User: The target is a bacterial isochorismatase family protein.

Target sequence: MSNKKALIVVDMQNDYLWNRRKKMFSYNTPELVNAVNSLISEFSERGDDVIYVGQVFPNIITNKWFIGFSIKGTSGAEIYPDVDIVSDNYFEKNLPNSFTLRSFKSFVTTKEYSEITVCGLDLCGCVGATAKGAIKTGMAVKLSEAATGCRFGKEKANRMKKDLISLGVKIIK

Starting nanobody: QLQLVESGGGLVQAGGSMRLSCAASRNIVNFVMGWHRQAPGKQRELVAKIGGDTITYADSVKGRFTISRDNTKNTVYLQMNSLKVEDTAVYYCAAREYGGFKYYWGQGTQVTVSS

Backbone model:
């Protein structure tokens, strides 16, 4: 294992964050973006890696009709402009766990990071699933609570955090 | 492909002011534009950026520096007031297209603040 660490920034995309987003995406965009950017700065200044992951569904009629967000080729699927970009490490996935994407898993495991921190959207969705995927690779895994949005209620959030802790993920403030 | 050319750097006494300009080779409406700087022996750091819904400043320059852009001239500016010796650095214009991850960089312009 190297001494290098990585930050995985999950699903910080327009469809979840911009002013015209669907009401179900009830995140506090300024607060969340500020917290995520603080982490990005911290990792970048130390010379650690920052990796971006986007949820991007194939651009076919059924996805457009029944999903209606994060569709490939739309501005809604693009990373929110106010999120700081410090690297070109970017991967597109269409499942919640980023480690199901072969290119992402290979990139991360080949680097042999001593520690992974996960943040972004949503604690009870892609962030939680990605943290679970990361712990299975044998790396030390943290999840930043302040830099992770959750649109679900406290009970569901607490259950996800309890599950993550039981798997060995360290929840940090 | 985007080309960026900085101008306006030079020597200034502490407490003085200076304005940097960055001319882009094409339309910048869909770009996040910014200024970074690199002092000797230090890593390049963000100074200011303008794009999306906000303008962002590094804590060390808040209240002293102002970023702006003129889309009709494809030009981005950095107004630097109340300059300090620690502001001495090479200043780089940077651009990133919305939704993209590639940065375009200018050649840099030297700013030297003497006491």

Every structure and binding outcome here comes from computation rather than experiment.

The first step is Thr54Asn in the nanobody's CDR2, numbering sequentially along each chain. Does it hurt predicted binding?

Expert: The starting design has no reliable placement on the target, so Thr54's partners are unknown. Yes, the change is predicted to hurt. The variant is not reliably placed either, leaving no contacts to explain why. The start remains the current lead.

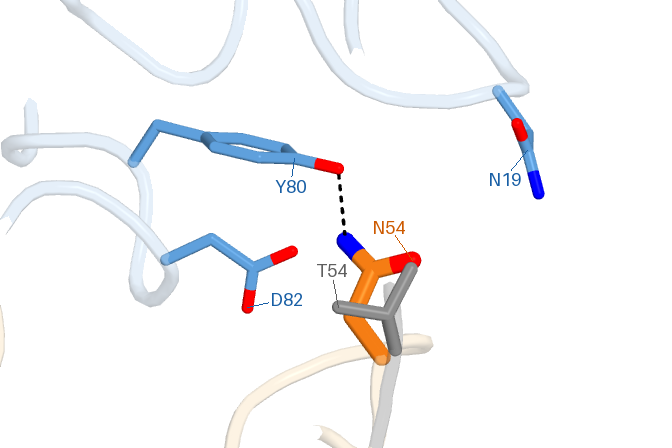
Thr54Asn near target Asn19, Tyr80 and Asp82 (blue), with the old side chain gray, the new one orange and the old binder overlaid on the new pose. Throughout, dashed lines are the polar contacts of just the one model drawn; the text goes by what most predictions agree on, which may be fewer bonds.

User: Is Gly99Lys, in CDR3, predicted to bind less well than the current lead?

Expert: Gly99 likewise has no known partners. Yes, weaker binding is predicted. The pose stays uncertain, as does the cause, and the change is dropped.

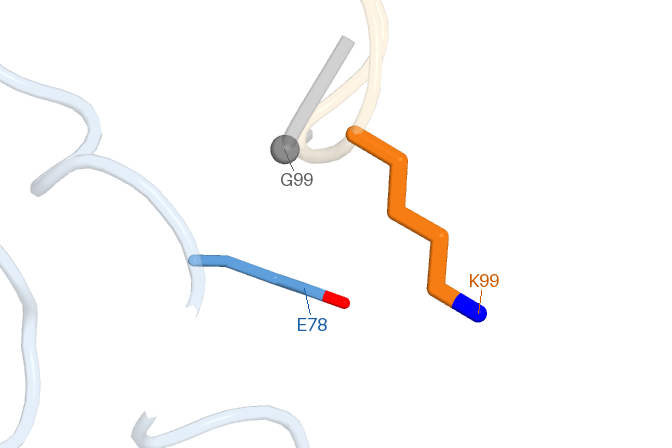
Gly99Lys with target Glu78.

User: Classify Lys49Asn, in CDR2, as affinity-enhancing, affinity-reducing or neutral in the predictions.

Expert: Lys49's contacts cannot be assigned in the start. The change is predicted to be affinity-reducing. It removes a positive charge and shortens the side chain, but no dependable pose shows which matters. Lys49 stays.

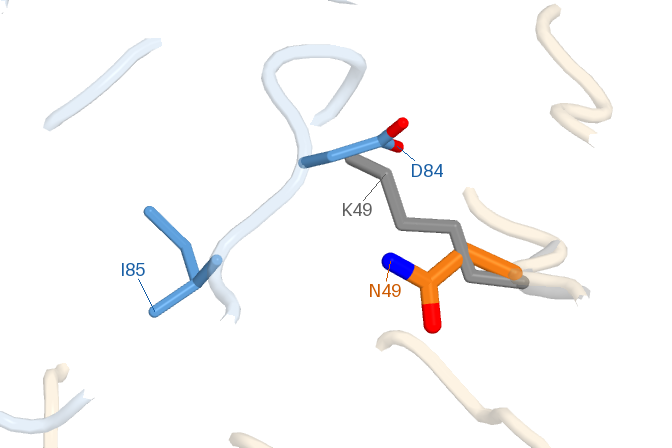
Lys49Asn near target Asp84 and Ile85, with the old binder overlaid on the new pose.

User: Is Thr54Lys something I'd regret ordering, binding-wise?

Expert: This is the same CDR2 threonine with unknown partners. Probably; predicted binding gets worse, again without a settled pose. Both asparagine and lysine fall short, which suggests that threonine's small size or hydroxyl is useful, and it stays.

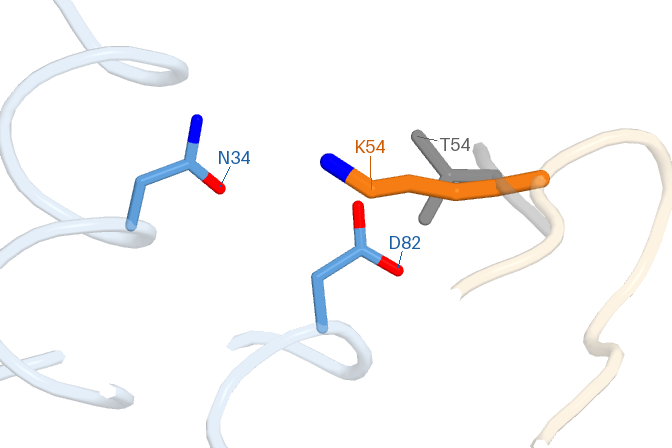
Thr54Lys with target Asn34 and Asp82.

User: Does Tyr98Phe, in CDR3, hurt modelled binding?

Expert: Tyr98 has no contacts that can be trusted. No, the change is predicted to help. The nanobody now takes a well-defined position, with Phe98 against target Pro81. Aromatic rings pair well with proline, and removing the hydroxyl may spare the cost of burying a polar group. This variant becomes the current lead.

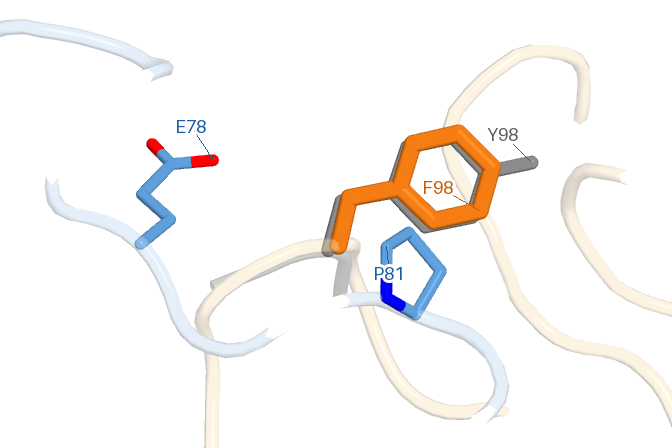
Tyr98Phe with target Glu78 and Pro81.

User: Is weaker binding expected from Tyr103Phe, the same swap further along CDR3?

Expert: In the current lead, Tyr103 rests against target Ile85 and hydrogen-bonds to its backbone. Yes, much weaker binding is expected, and the pose becomes unreliable. Phenylalanine keeps the ring but lacks the hydroxyl, so that hydrogen bond is probably an important anchor. Tyr103 is kept.

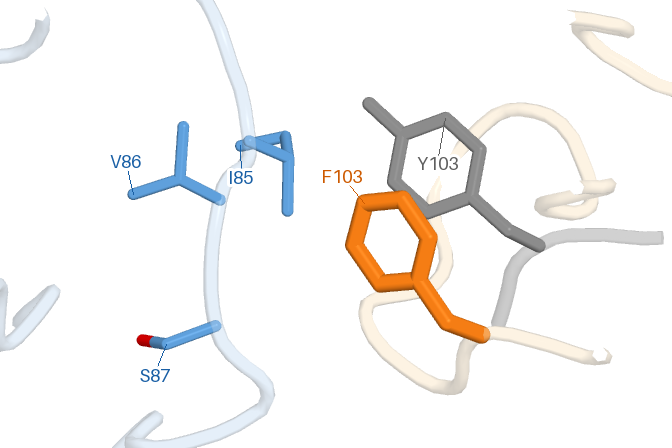
Tyr103Phe with target Ile85, Val86 and Ser87.

User: How would you classify the computed effect on affinity of Asp53Glu/Gly100Thr, in CDR2 and CDR3?

Expert: Asp53 hydrogen-bonds to target Tyr80 and, through its backbone, to target Asp82, whose negative charge lies close to its own. Gly100 only grazes target Ile85. The pair is predicted to be affinity-enhancing and joins the current lead.

Glu53 keeps the backbone bond but loses both the Tyr80 bond and the close approach of like charges, while Thr100 still only grazes Ile85. The longer glutamate may ease repulsion, though neither change can be credited alone.

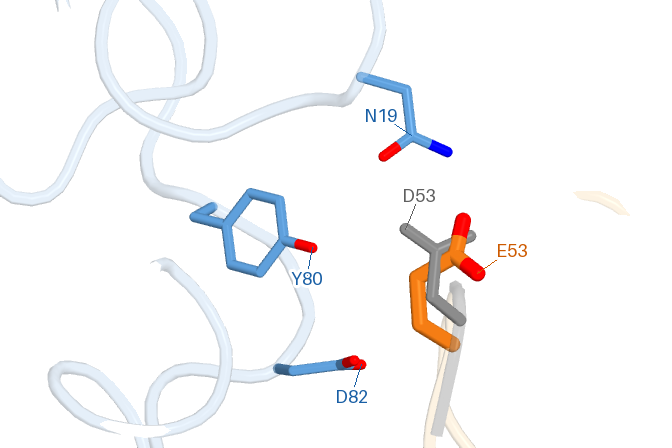
Asp53Glu with target Asn19, Tyr80 and Asp82.

User: Would I regret ordering Lys49Arg/Thr54Ile, both in CDR2?

Expert: Lys49 forms a salt bridge with target Asp84. Thr54 sits against target Asp82, hydrogen-bonding to it through both side chain and backbone. Probably; predicted binding gets far worse, so neither change is kept.

Arg49 retains the salt bridge, Ile54 keeps the backbone bond and touches target Val33 and Asp82, and binder Arg96 gains a hydrogen bond to the backbone of target Val83. Losing the threonine hydroxyl is a plausible cause that fits the earlier changes at 54, but arginine may share the blame.

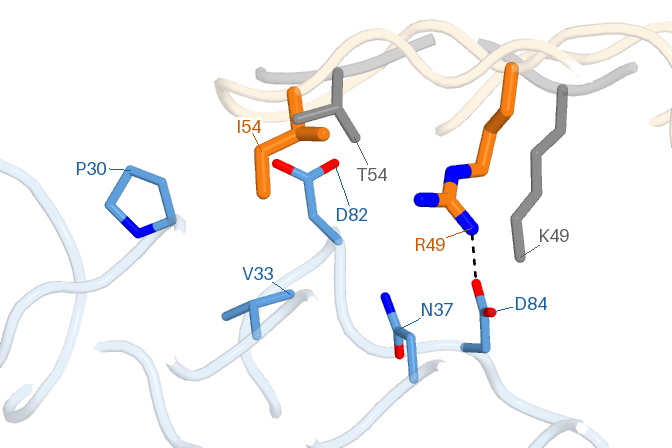
Lys49Arg/Thr54Ile with target residues including Val33, Asp82 and Asp84.

User: Does Phe98Val hurt computed binding?

Expert: Phe98, in CDR3, lies against target Pro81. Yes, the change is predicted to hurt badly, and no dependable pose remains. A short, branched valine probably cannot cover the proline as a ring does. Phe98 stays.

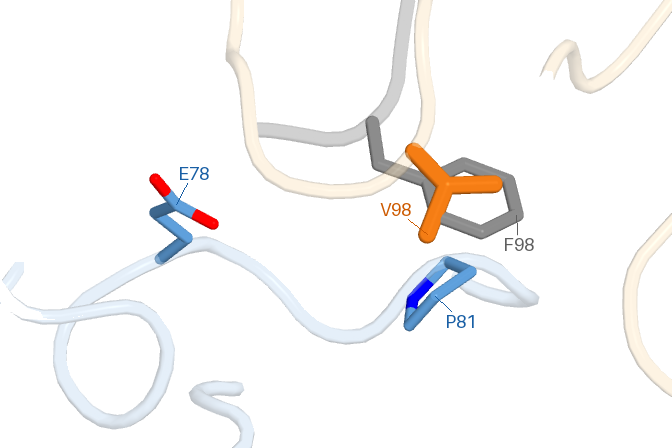
Phe98Val with target Glu78 and Pro81.

User: Would Tyr103Val be expected to bind less well than the current lead?

Expert: This CDR3 tyrosine holds target Ile85 through close contact and a hydrogen bond to its backbone. Yes, far weaker binding is predicted, with the placement uncertain. Valine, like phenylalanine, cannot supply that bond, which again points to the hydroxyl. The change is discarded.

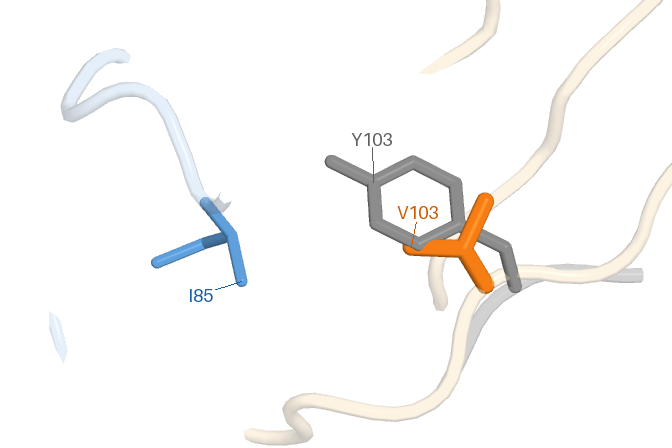
Tyr103Val with target Ile85.

User: Classify Gly99Met, in CDR3, by its modelled effect on affinity.

Expert: Gly99 lightly brushes target Glu78 and Ile79. The change is predicted to be strongly affinity-reducing, and the pose is no longer well defined. Since lysine also did worse here, there may be no room for a long side chain, or the loop may need glycine's backbone freedom. Gly99 is retained.

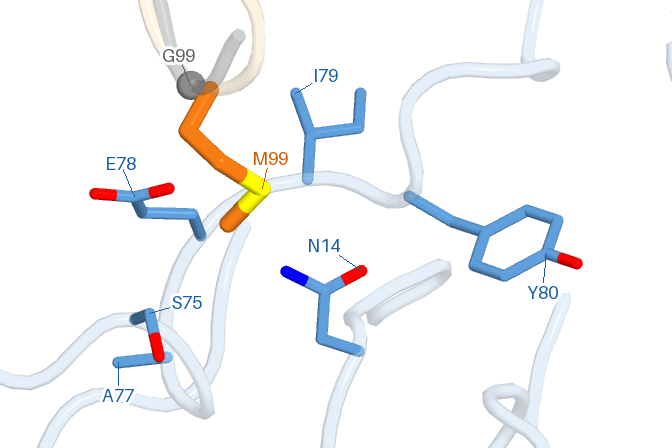
Gly99Met overlaid on the earlier design's pose, with target residues including Glu78, Ile79 and Tyr80.

User: Is Thr100Ala, next door, an order I'd regret?

Expert: Thr100 makes only glancing contact with target Ile85. Not really; predicted binding is about the same, and the current lead keeps Thr100. Ala100 has no consistent target partner, so threonine's extra atoms seem to add little. That hints that Glu53 drove the earlier paired gain, although simply replacing a flexible glycine could also have helped.

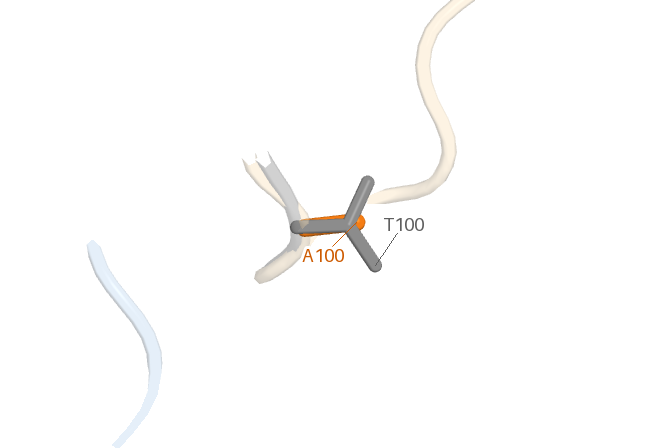
Thr100Ala, with no target residue near enough to draw.

User: Does Gly51Asp, in CDR2, hurt modelled binding?

Expert: Gly51 just reaches target Asp82. Yes, a large loss is predicted, and the variant cannot be placed with confidence. Aspartate probably crowds this spot and sets one negative charge beside another. Gly51 stays.

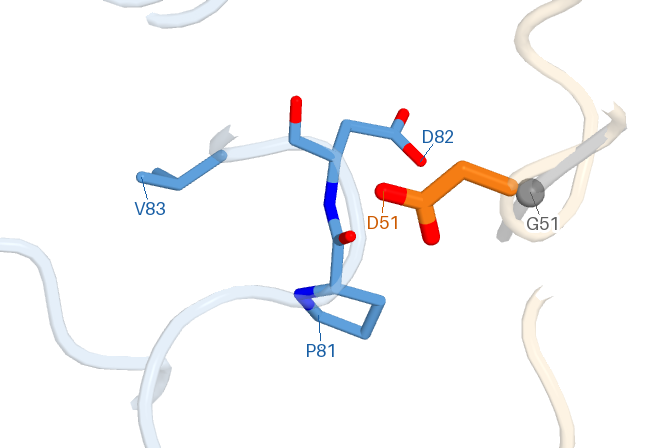
Gly51Asp overlaid on the earlier design's pose, with target Pro81, Asp82 and Val83.

User: Is weaker binding predicted for the neighbouring Gly52Leu?

Expert: Gly52 hydrogen-bonds through its backbone to target Asp82. No; better binding is expected, and this becomes the current lead. Leu52 preserves that bond and settles against target Tyr80 and Pro81. The gain likely comes from covering their nonpolar rings, which glycine has no side chain to do.

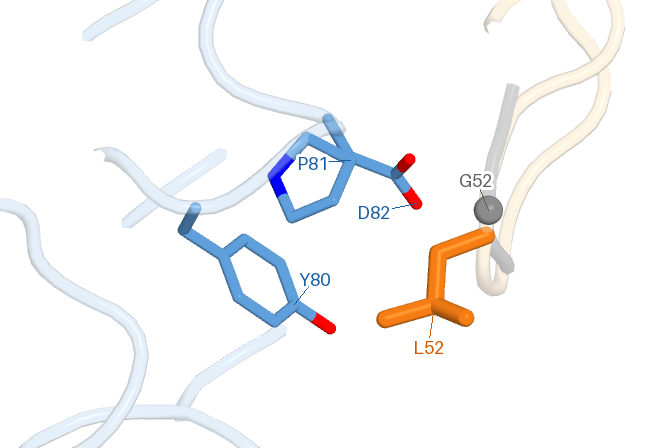
Gly52Leu with target Tyr80, Pro81 and Asp82.

User: Is Phe98Met expected to be affinity-enhancing, affinity-reducing or neutral?

Expert: The ring of Phe98 in CDR3 still meets target Pro81. The change is predicted to be affinity-reducing and is not kept.

Met98 also contacts Pro81. Elsewhere, binder Leu52 reaches target Trp18, and binder Glu53 touches target Asn19 and hydrogen-bonds to its backbone, while binder Thr54 loses its snug fit against target Asp82. The added contacts evidently do not compensate, perhaps because a flexible chain fits proline less well than a flat ring.

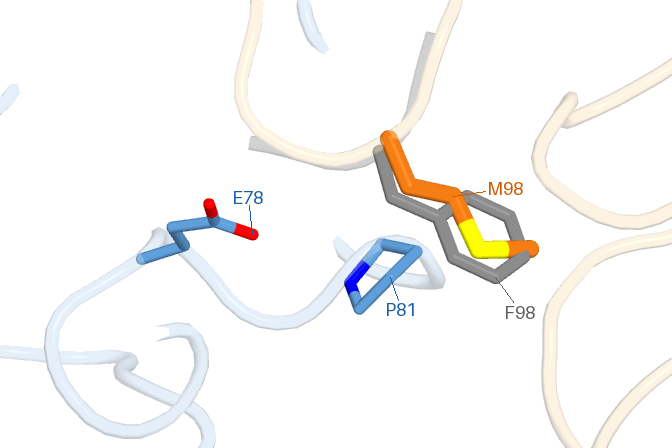
Phe98Met with target Glu78 and Pro81.

User: Which design is best overall?

Expert: The Gly52Leu/Asp53Glu/Tyr98Phe/Gly100Thr variant, which has a confidently modelled interface and is predicted to bind far better than the start.

Its sequence: QLQLVESGGGLVQAGGSMRLSCAASRNIVNFVMGWHRQAPGKQRELVAKIGLETITYADSVKGRFTISRDNTKNTVYLQMNSLKVEDTAVYYCAAREFGTFKYYWGQGTQVTVSS

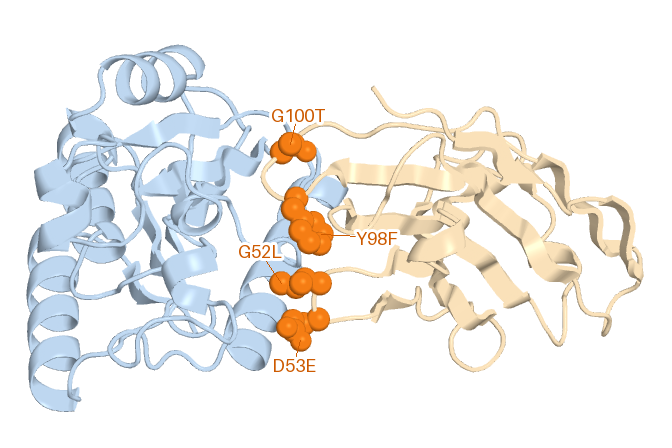
The whole final complex, with the target pale blue, the binder pale orange and the side chains that differ from the start as orange spheres.

User: What does this target want from a binder?

Expert: The predictions favor gripping the target's loop from Ile79 to Asp88 with CDR2 and CDR3. Target Pro81 is best met by nonpolar side chains: binder Val32, Leu52 and Phe98, where phenylalanine outranks tyrosine, methionine and valine. Two binder hydroxyls appear worth keeping, Thr54's for target Asp82 and Tyr103's for the backbone of target Ile85. Positive charges suit the loop's acids, with binder Lys49 pairing with target Asp84 and binder Lys102 with target Asp88.

Binder Arg96 hydrogen-bonds to the backbone of target Pro81 and leans on Ile85, while binder Phe101 covers target Tyr52, Ile79, Ile85, Asp88 and Tyr90. Their roles, like those of Val32 and Lys102, rest on modelled contacts alone.

On the binder, the predictions favor keeping glycine at 51 and 99, and accept threonine or alanine at 100. They argue against placing an acid close to target Asp82, putting a long side chain at 99, or giving up the ring at 98 or the hydroxyls at 54 and 103.